# Mutating a nanobody at its interface with toxin RelE

The starting design was a 126-residue nanobody (VHH) set against the toxin RelE, with its three binding loops (CDRs) spread over a strand and the nearby helices. Every structure and binding outcome described here was computed rather than measured.

Target sequence: MDYKIKFLKNVTEKDLPSLPIKIESRVNKAIQERLTVDPVNLGEPLYHSFKGFRRLRVGDYRIMYCADTTKHEVTIVTIGHRDTIYEKALKVLKNHVFQ

Starting nanobody: EVQLVESGGGLVQPGGSLRLSCAASGRSFWLLTLAWYRQAPGKGRELVAGINGFGNTKYADSVKGRFTISRDNAKNTLYLQMNSLRPEDTAVYYCAADYELTTSLDGFEESDFDYWGQGTLVTVSS

Folding the sequences together gives this model.
Amino acid sequence: MDYKIKFLKNVTEKDLPSLPIKIESRVNKAIQERLTVDPVNLGEPLYHSFKGFRRLRVGDYRIMYCADTTKHEVTIVTIGHRDTIYEKALKVLKNHVFQ
Amino acid sequence: EVQLVESGGGLVQPGGSLRLSCAASGRSFWLLTLAWYRQAPGKGRELVAGINGFGNTKYADSVKGRFTISRDNAKNTLYLQMNSLRPEDTAVYYCAADYELTTSLDGFEESDFDYWGQGTLVTVSS
Repeated sequence: MDYKIKFLKNVTEKDLPSLPIKIESRVNKAIQERLTVDPVNLGEPLYHSFKGFRRLRVGDYRIMYCADTTKHEVTIVTIGHRDTIYEKALKVLKNHVFQ
Repeated sequence: EVQLVESGGGLVQPGGSLRLSCAASGRSFWLLTLAWYRQAPGKGRELVAGINGFGNTKYADSVKGRFTISRDNAKNTLYLQMNSLRPEDTAVYYCAADYELTTSLDGFEESDFDYWGQGTLVTVSS
């Protein structure tokens, strides 16, 4: 059963437009082919401040997301370079209320 | 943010054809779920056709076999080919988009779409 992929506004308005074109292509492919199919097993769980979130690697970039296995929904929280992704994620989670 | 601009509307006789285009600005067009809606004078907006990011399509019963929705991800453009037009097809046609990726055809409710064009008028009259 396929997962519906939703995006926080920061992802569609900021993170995706800021990616290098080659990385954007690979990120889009990873979302379409991997996160729609098996977001729980294909991504790595995160811990501590990011408990309940998962990470998918695309080269030097990371897709941070959460998966609701009951609703079959994935929410993309942020996308960024491995060196900056966790600082970005803290800002997003600080300014956002999850349901 | 996505901006949508429709074109191709006009006056056409019954039995005629028109092709509508919707140009989308912004990045990651292939992640969009897209649709055409229409609104006749004095009526609510109704789905005409939708197409998801995987290319799967859905049509209103009233247009099946006559209209074809398609998308060109290289040109960031959504199309509606309208053949065998009837007077009841007269309406303002709207392009709609939402960042939602799914293989399901369950997600074409009007409230699901965050981005809308200004509309293009199609008049089918003899």

Residues are numbered sequentially along each chain, not by an antibody scheme.

In CDR1, R27 formed a salt bridge with target E24, lay against target P17 and hydrogen-bonded to the target backbone at P17 and L19. S28 also hydrogen-bonded to E24, while W30 rested on target N28 and L31 on target F7 and N28. From CDR2, F54 leaned on target Q32 and T36.

In CDR3, L101 made a backbone-to-backbone hydrogen bond with I5 of the target strand and nestled among target I5, I31 and Q32. Around it, Y99 met target T12, E100 and T102 met target K4, and T103 reached target D2.

Each trial mutated the best design so far, called the reference, and was judged against it.

## 1. S28→P

S28→P in CDR1 weakened the modelled interaction, so the starting design remained the reference. Serine had hydrogen-bonded to target E24 through both its backbone and its side chain. Proline has neither a backbone NH nor a hydroxyl to donate, which probably explains the loss, although the mutant could not be placed with confidence.

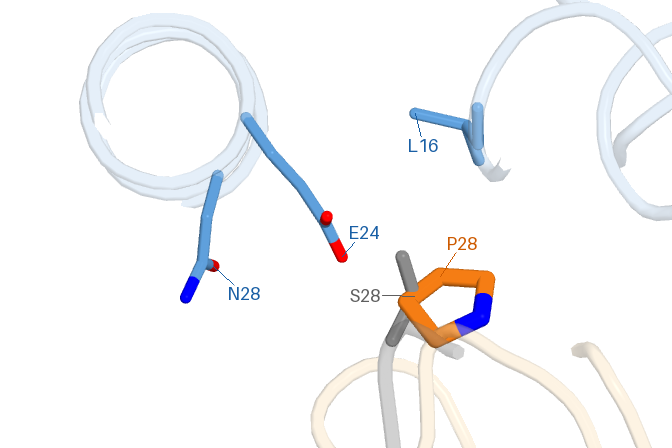
S28→P near target L16, E24 and N28, with the old side chain gray, the new one orange and target residues blue. Dashes in these pictures mark polar contacts in a single prediction; the text follows the consensus of the predictions, so the two can differ.

## 2. T103→S

With T103→S in CDR3, the modelled interaction got stronger, and this design became the reference. Threonine had hydrogen-bonded to target D2 and rested against it, whereas serine, smaller by a methyl group, only grazed that residue. These contacts do not explain the gain.

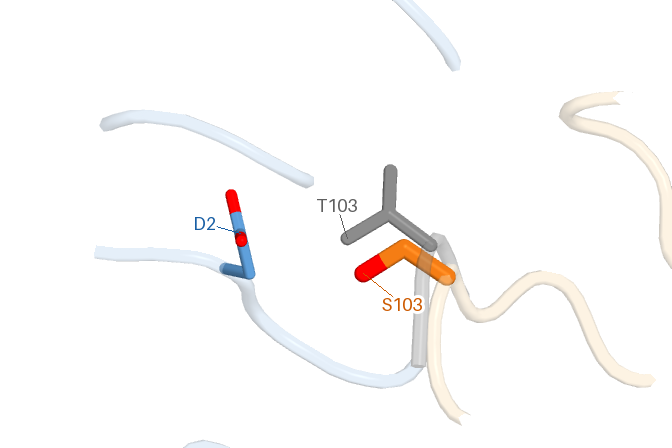
T103→S beside target D2.

## 3. Y115→G

Y115→G, at the end of CDR3, made the modelled interaction much weaker. The tyrosine had only brushed target T12 and E13, and the mutant gave no reliable binding geometry. So large a loss from so light a contact suggests that the ring supported the loop's shape, or that glycine made the backbone too flexible.

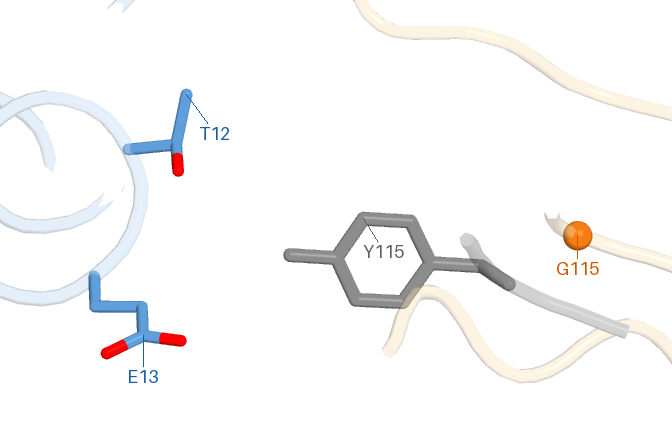
Y115→G near target T12 and E13.

## 4. R27→F

The modelled interaction weakened with R27→F in CDR1. Arginine had paired its charge with target E24 and donated hydrogen bonds to the backbone of target P17 and L19. Phenylalanine can do neither, a likely reason for the decline, though the prediction was too uncertain to show where the ring went.

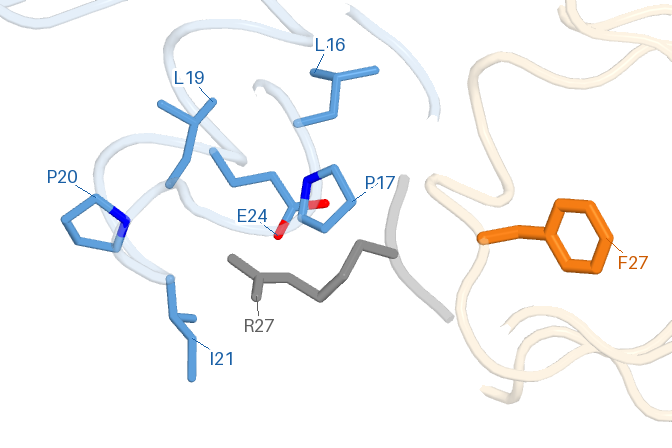
R27→F among target P17, L19 and E24.

## 5. T102→V

T102→V in CDR3 left the modelled interaction far weaker. Threonine had lain against target K4, and no dependable arrangement emerged for the mutant. Valine has nearly the same shape, with a methyl in place of the hydroxyl. That hydroxyl may have helped organize the loop, but the contact with K4 does not reveal why it mattered.

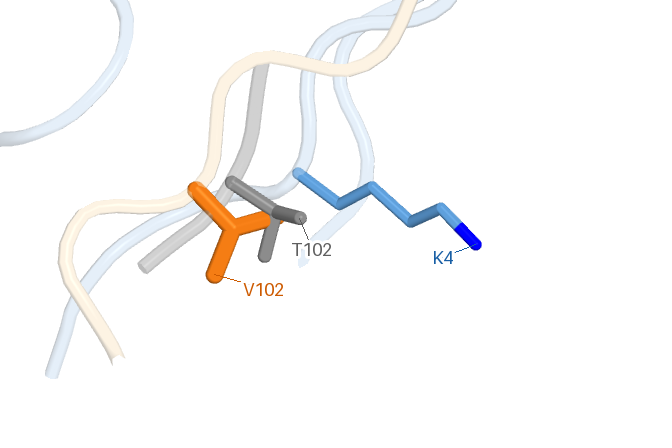
T102→V beside target K4.

## 6. Y99→I

After Y99→I in CDR3, the modelled interaction was much weaker. Tyrosine had rested on T12 in a target helix, while the mutant's placement was uncertain. A shorter, branched side chain may be unable to supply the reach and flat surface of an aromatic ring, even when it is hydrophobic.

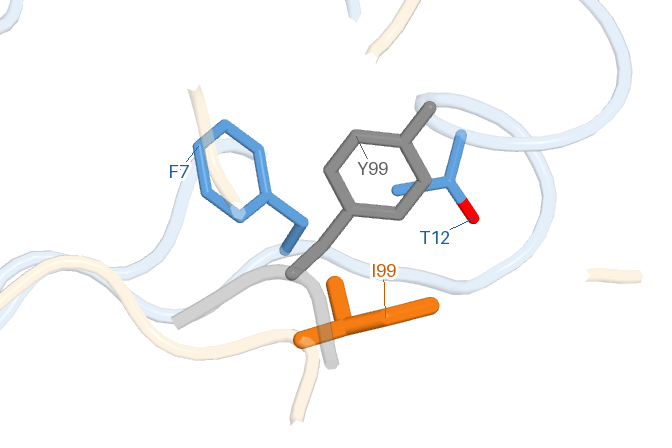
Y99→I near target F7 and T12.

## 7. E100→V

E100→V in CDR3 made the modelled interaction much stronger, and it joined T103→S in the reference. Glutamate had lain along target K4 and formed a salt bridge with it. Valine gave up the charge pairing but stayed against the lysine.

An exposed salt bridge often contributes little, because both partners already interact well with water. Valine also favors an extended backbone, so it may have steadied the neighboring binder residue L101 against the target strand.

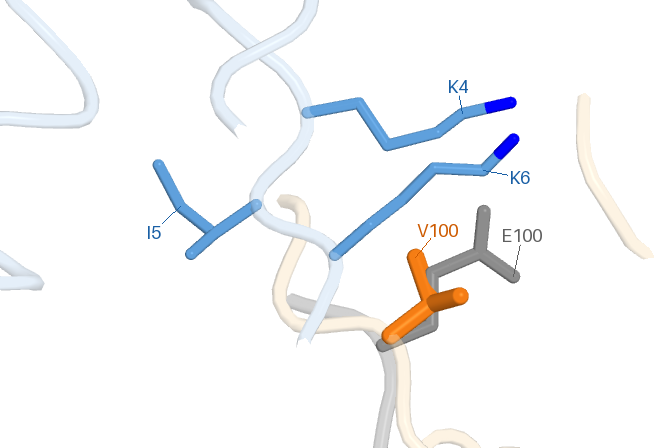
E100→V alongside target K4, I5 and K6.

## 8. V100→D

V100→D, at the same position, greatly weakened the modelled interaction, and valine stayed. Aspartate could in principle have paired with target K4, which valine touched, but no trustworthy pose was found. Both acidic residues had now fared worse than valine, suggesting that nonpolar contact or backbone preference mattered more here than complementary charge.

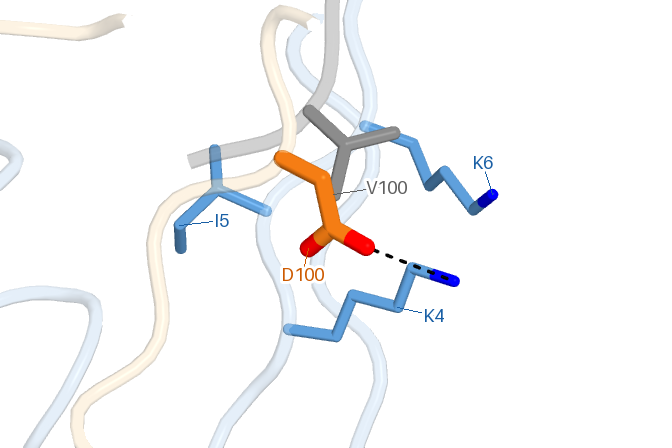
V100→D alongside target K4, I5 and K6.

## 9. R27→T

R27→T in CDR1 gave a weaker modelled interaction. Where arginine had engaged target P17, L19 and E24, threonine kept no consistent contact with the target. Although polar, it is uncharged and was probably too short to span the gap.

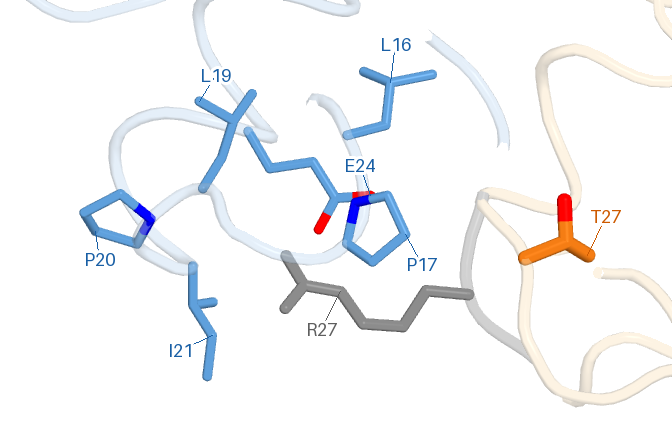
R27→T near target P17, L19 and E24.

## 10. Y99→T

The modelled interaction became far weaker with Y99→T in CDR3. The mutation removed the ring that had rested on target T12, and the new contacts could not be read with confidence. Since polar threonine and nonpolar isoleucine both caused large losses, the missing feature was probably tyrosine's size or shape.

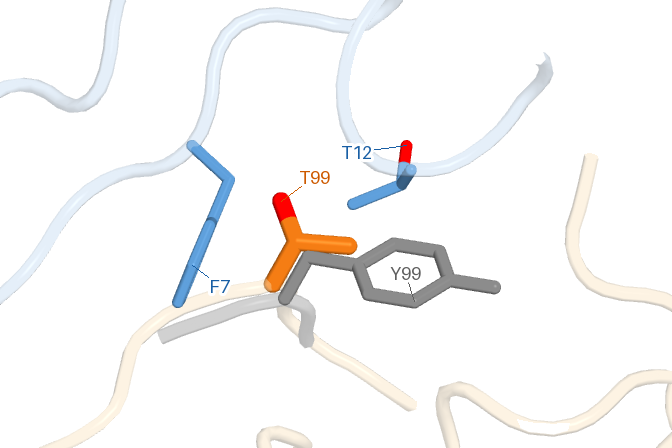
Y99→T near target F7 and T12.

## 11. F54→L

F54→L in CDR2 sharply weakened the modelled interaction. Phenylalanine had covered Q32 and T36 on a helical stretch of the target, whereas leucine found no lasting contact. Hydrophobic character alone seemed insufficient, perhaps because this surface needed a broad ring lying across it.

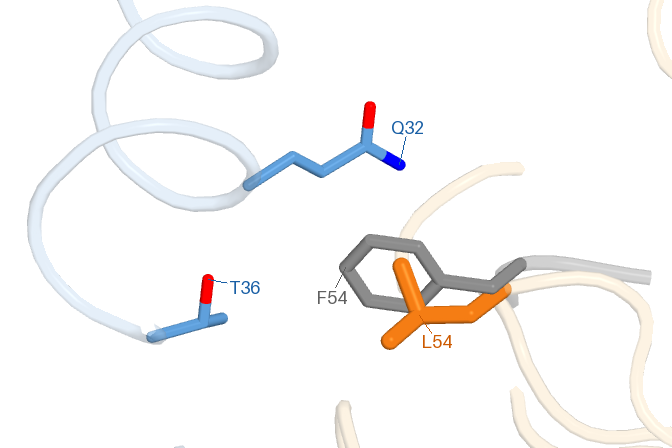
F54→L beside target Q32 and T36.

## 12. R27→Y

With R27→Y in CDR1, the modelled interaction got weaker. Tyrosine still touched target P17, and elsewhere binder L101 gained contact with target I31. However, the salt bridge to target E24 and the hydrogen bonds to the target backbone were gone, and the added packing apparently did not make up for them.

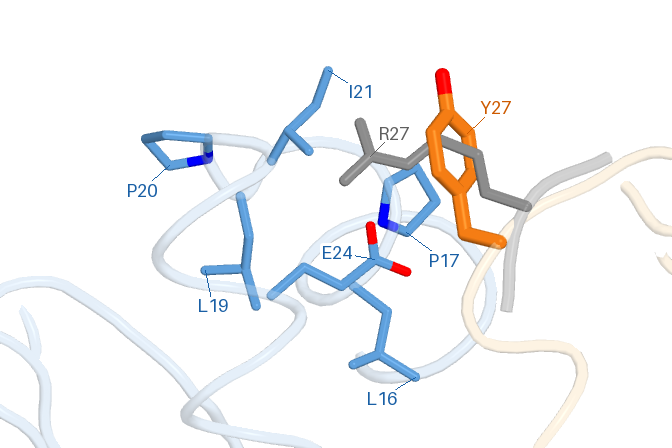
R27→Y among target P17, L19 and E24.

## 13. R27→K

R27→K produced a weaker modelled interaction. Lysine preserved the positive charge and the contact with target P17, yet it reproduced neither the salt bridge nor the hydrogen bonds. This points to arginine's flat guanidinium group, which can donate hydrogen bonds in several directions while pairing with an acid.

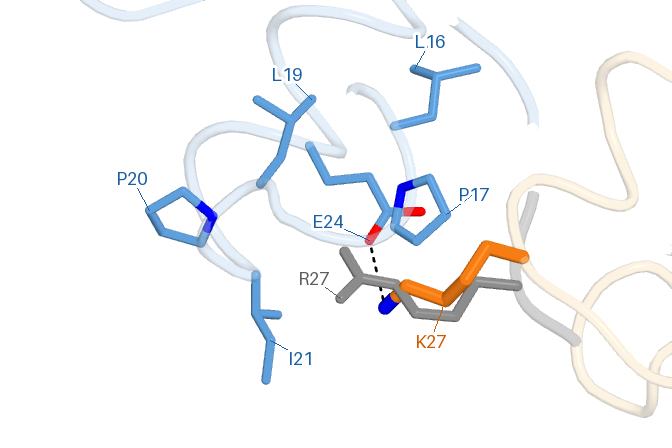
R27→K among target P17, L19 and E24.

## 14. W30→D

W30→D in CDR1 strengthened the modelled interaction and was carried forward with E100→V and T103→S. In the reference, tryptophan had hydrogen-bonded to target E24 and leaned on target N28. Aspartate instead hydrogen-bonded to N28 and, through its own backbone, to target Q32. Binder L31 also gained contact with Q32.

The smaller, polar residue may have let CDR1 settle more snugly along the helix, whose amide side chains make good hydrogen-bond partners.

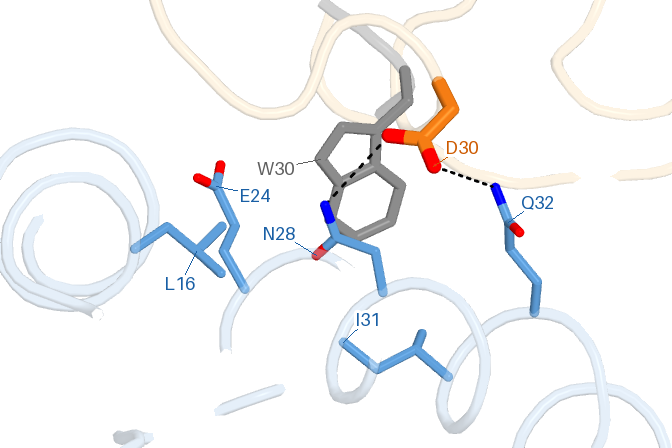
W30→D beside target E24, N28 and Q32.

## 15. R27→Y

R27→Y, now made alongside binder D30, again weakened the modelled interaction. This time tyrosine hydrogen-bonded to the backbone of target T12 and lay against target T12, L16 and P17, while binder L31 picked up target I31. These new contacts seemed to be worth less than arginine's polar links to target P17, L19 and E24.

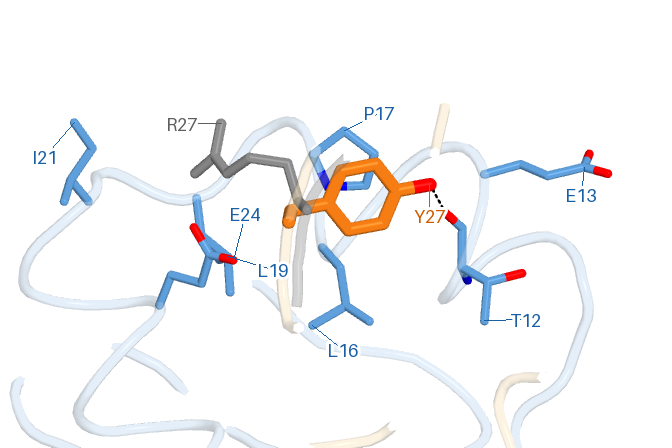
R27→Y among target T12, L16, P17 and E24.

## 16. R27→F

Repeating R27→F on the updated reference made the modelled interaction weaker. The ring sat against target T12, L16 and P17, and binder L31 again reached target I31. Arginine's polar contacts disappeared, as did the hydrogen bond from binder D30 to target N28. Part of the cost may therefore have arisen elsewhere in the loop.

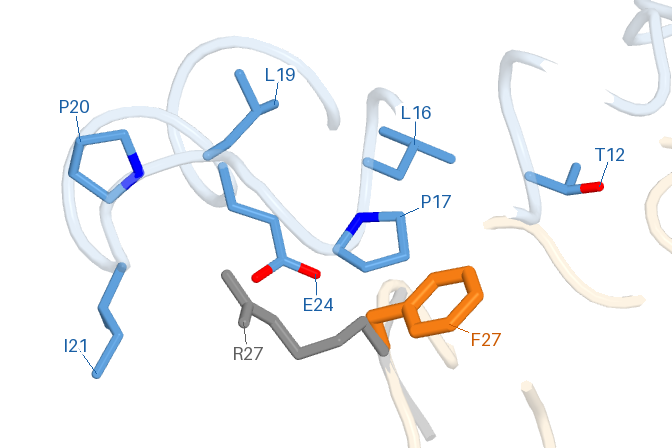
R27→F among target T12, L16, P17 and E24.

## 17. S28→N

S28→N in CDR1 led to a weaker modelled interaction, so serine was retained. Like serine, the new asparagine hydrogen-bonded to target E24 and N28, and it added contact with target L16. Its backbone, however, no longer bonded to E24. Together with the proline result, this suggests that the backbone bond mattered and that compact serine allowed it to form.

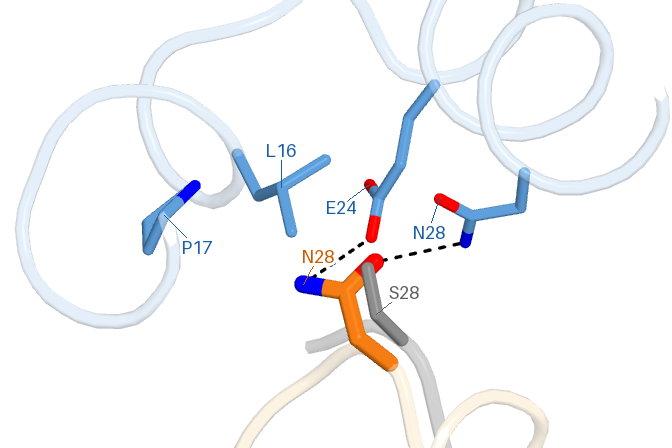
Binder S28→N near target L16, E24 and N28.

## The final design and what the predictions favor

The best design was the one from trial 14, carrying W30→D, E100→V and T103→S. Its modelled interaction was much stronger than that of the starting design, and its interface was predicted with confidence.

Final nanobody: EVQLVESGGGLVQPGGSLRLSCAASGRSFDLLTLAWYRQAPGKGRELVAGINGFGNTKYADSVKGRFTISRDNAKNTLYLQMNSLRPEDTAVYYCAADYVLTSSLDGFEESDFDYWGQGTLVTVSS

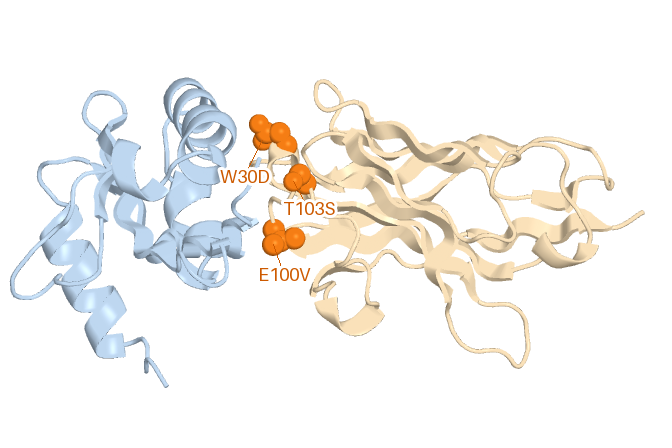
The whole final complex, with the target pale blue, the binder pale orange and the side chains that differ from the start as orange spheres.

In CDR1, the predictions favored polar contacts around target E24 and N28. Arginine at 27 linked E24 to the backbone of target P17 and L19, and it outperformed lysine, threonine, phenylalanine and tyrosine. Position 28 suited a small serine, and position 30 suited aspartate better than bulky tryptophan. Binder L31, never mutated, supplied packing against target F7, N28 and Q32.

Along the target strand, the predictions favored nonpolar valine at 100 and hydroxyl-bearing threonine at 102, both against target K4. Between them, the unmutated L101 paired its backbone with target I5 and touched target I31, Q32 and T36. Serine was preferred at 103, where it hydrogen-bonded to the backbone of target M1 in the final model. Aromatic rings were favored at 54, which ended against target M1 and T36, and at 99, against target T12.

The predictions argued most strongly against trading those rings for smaller side chains, placing an acid at 100, removing the hydroxyl at 102 or reducing binder Y115 to glycine.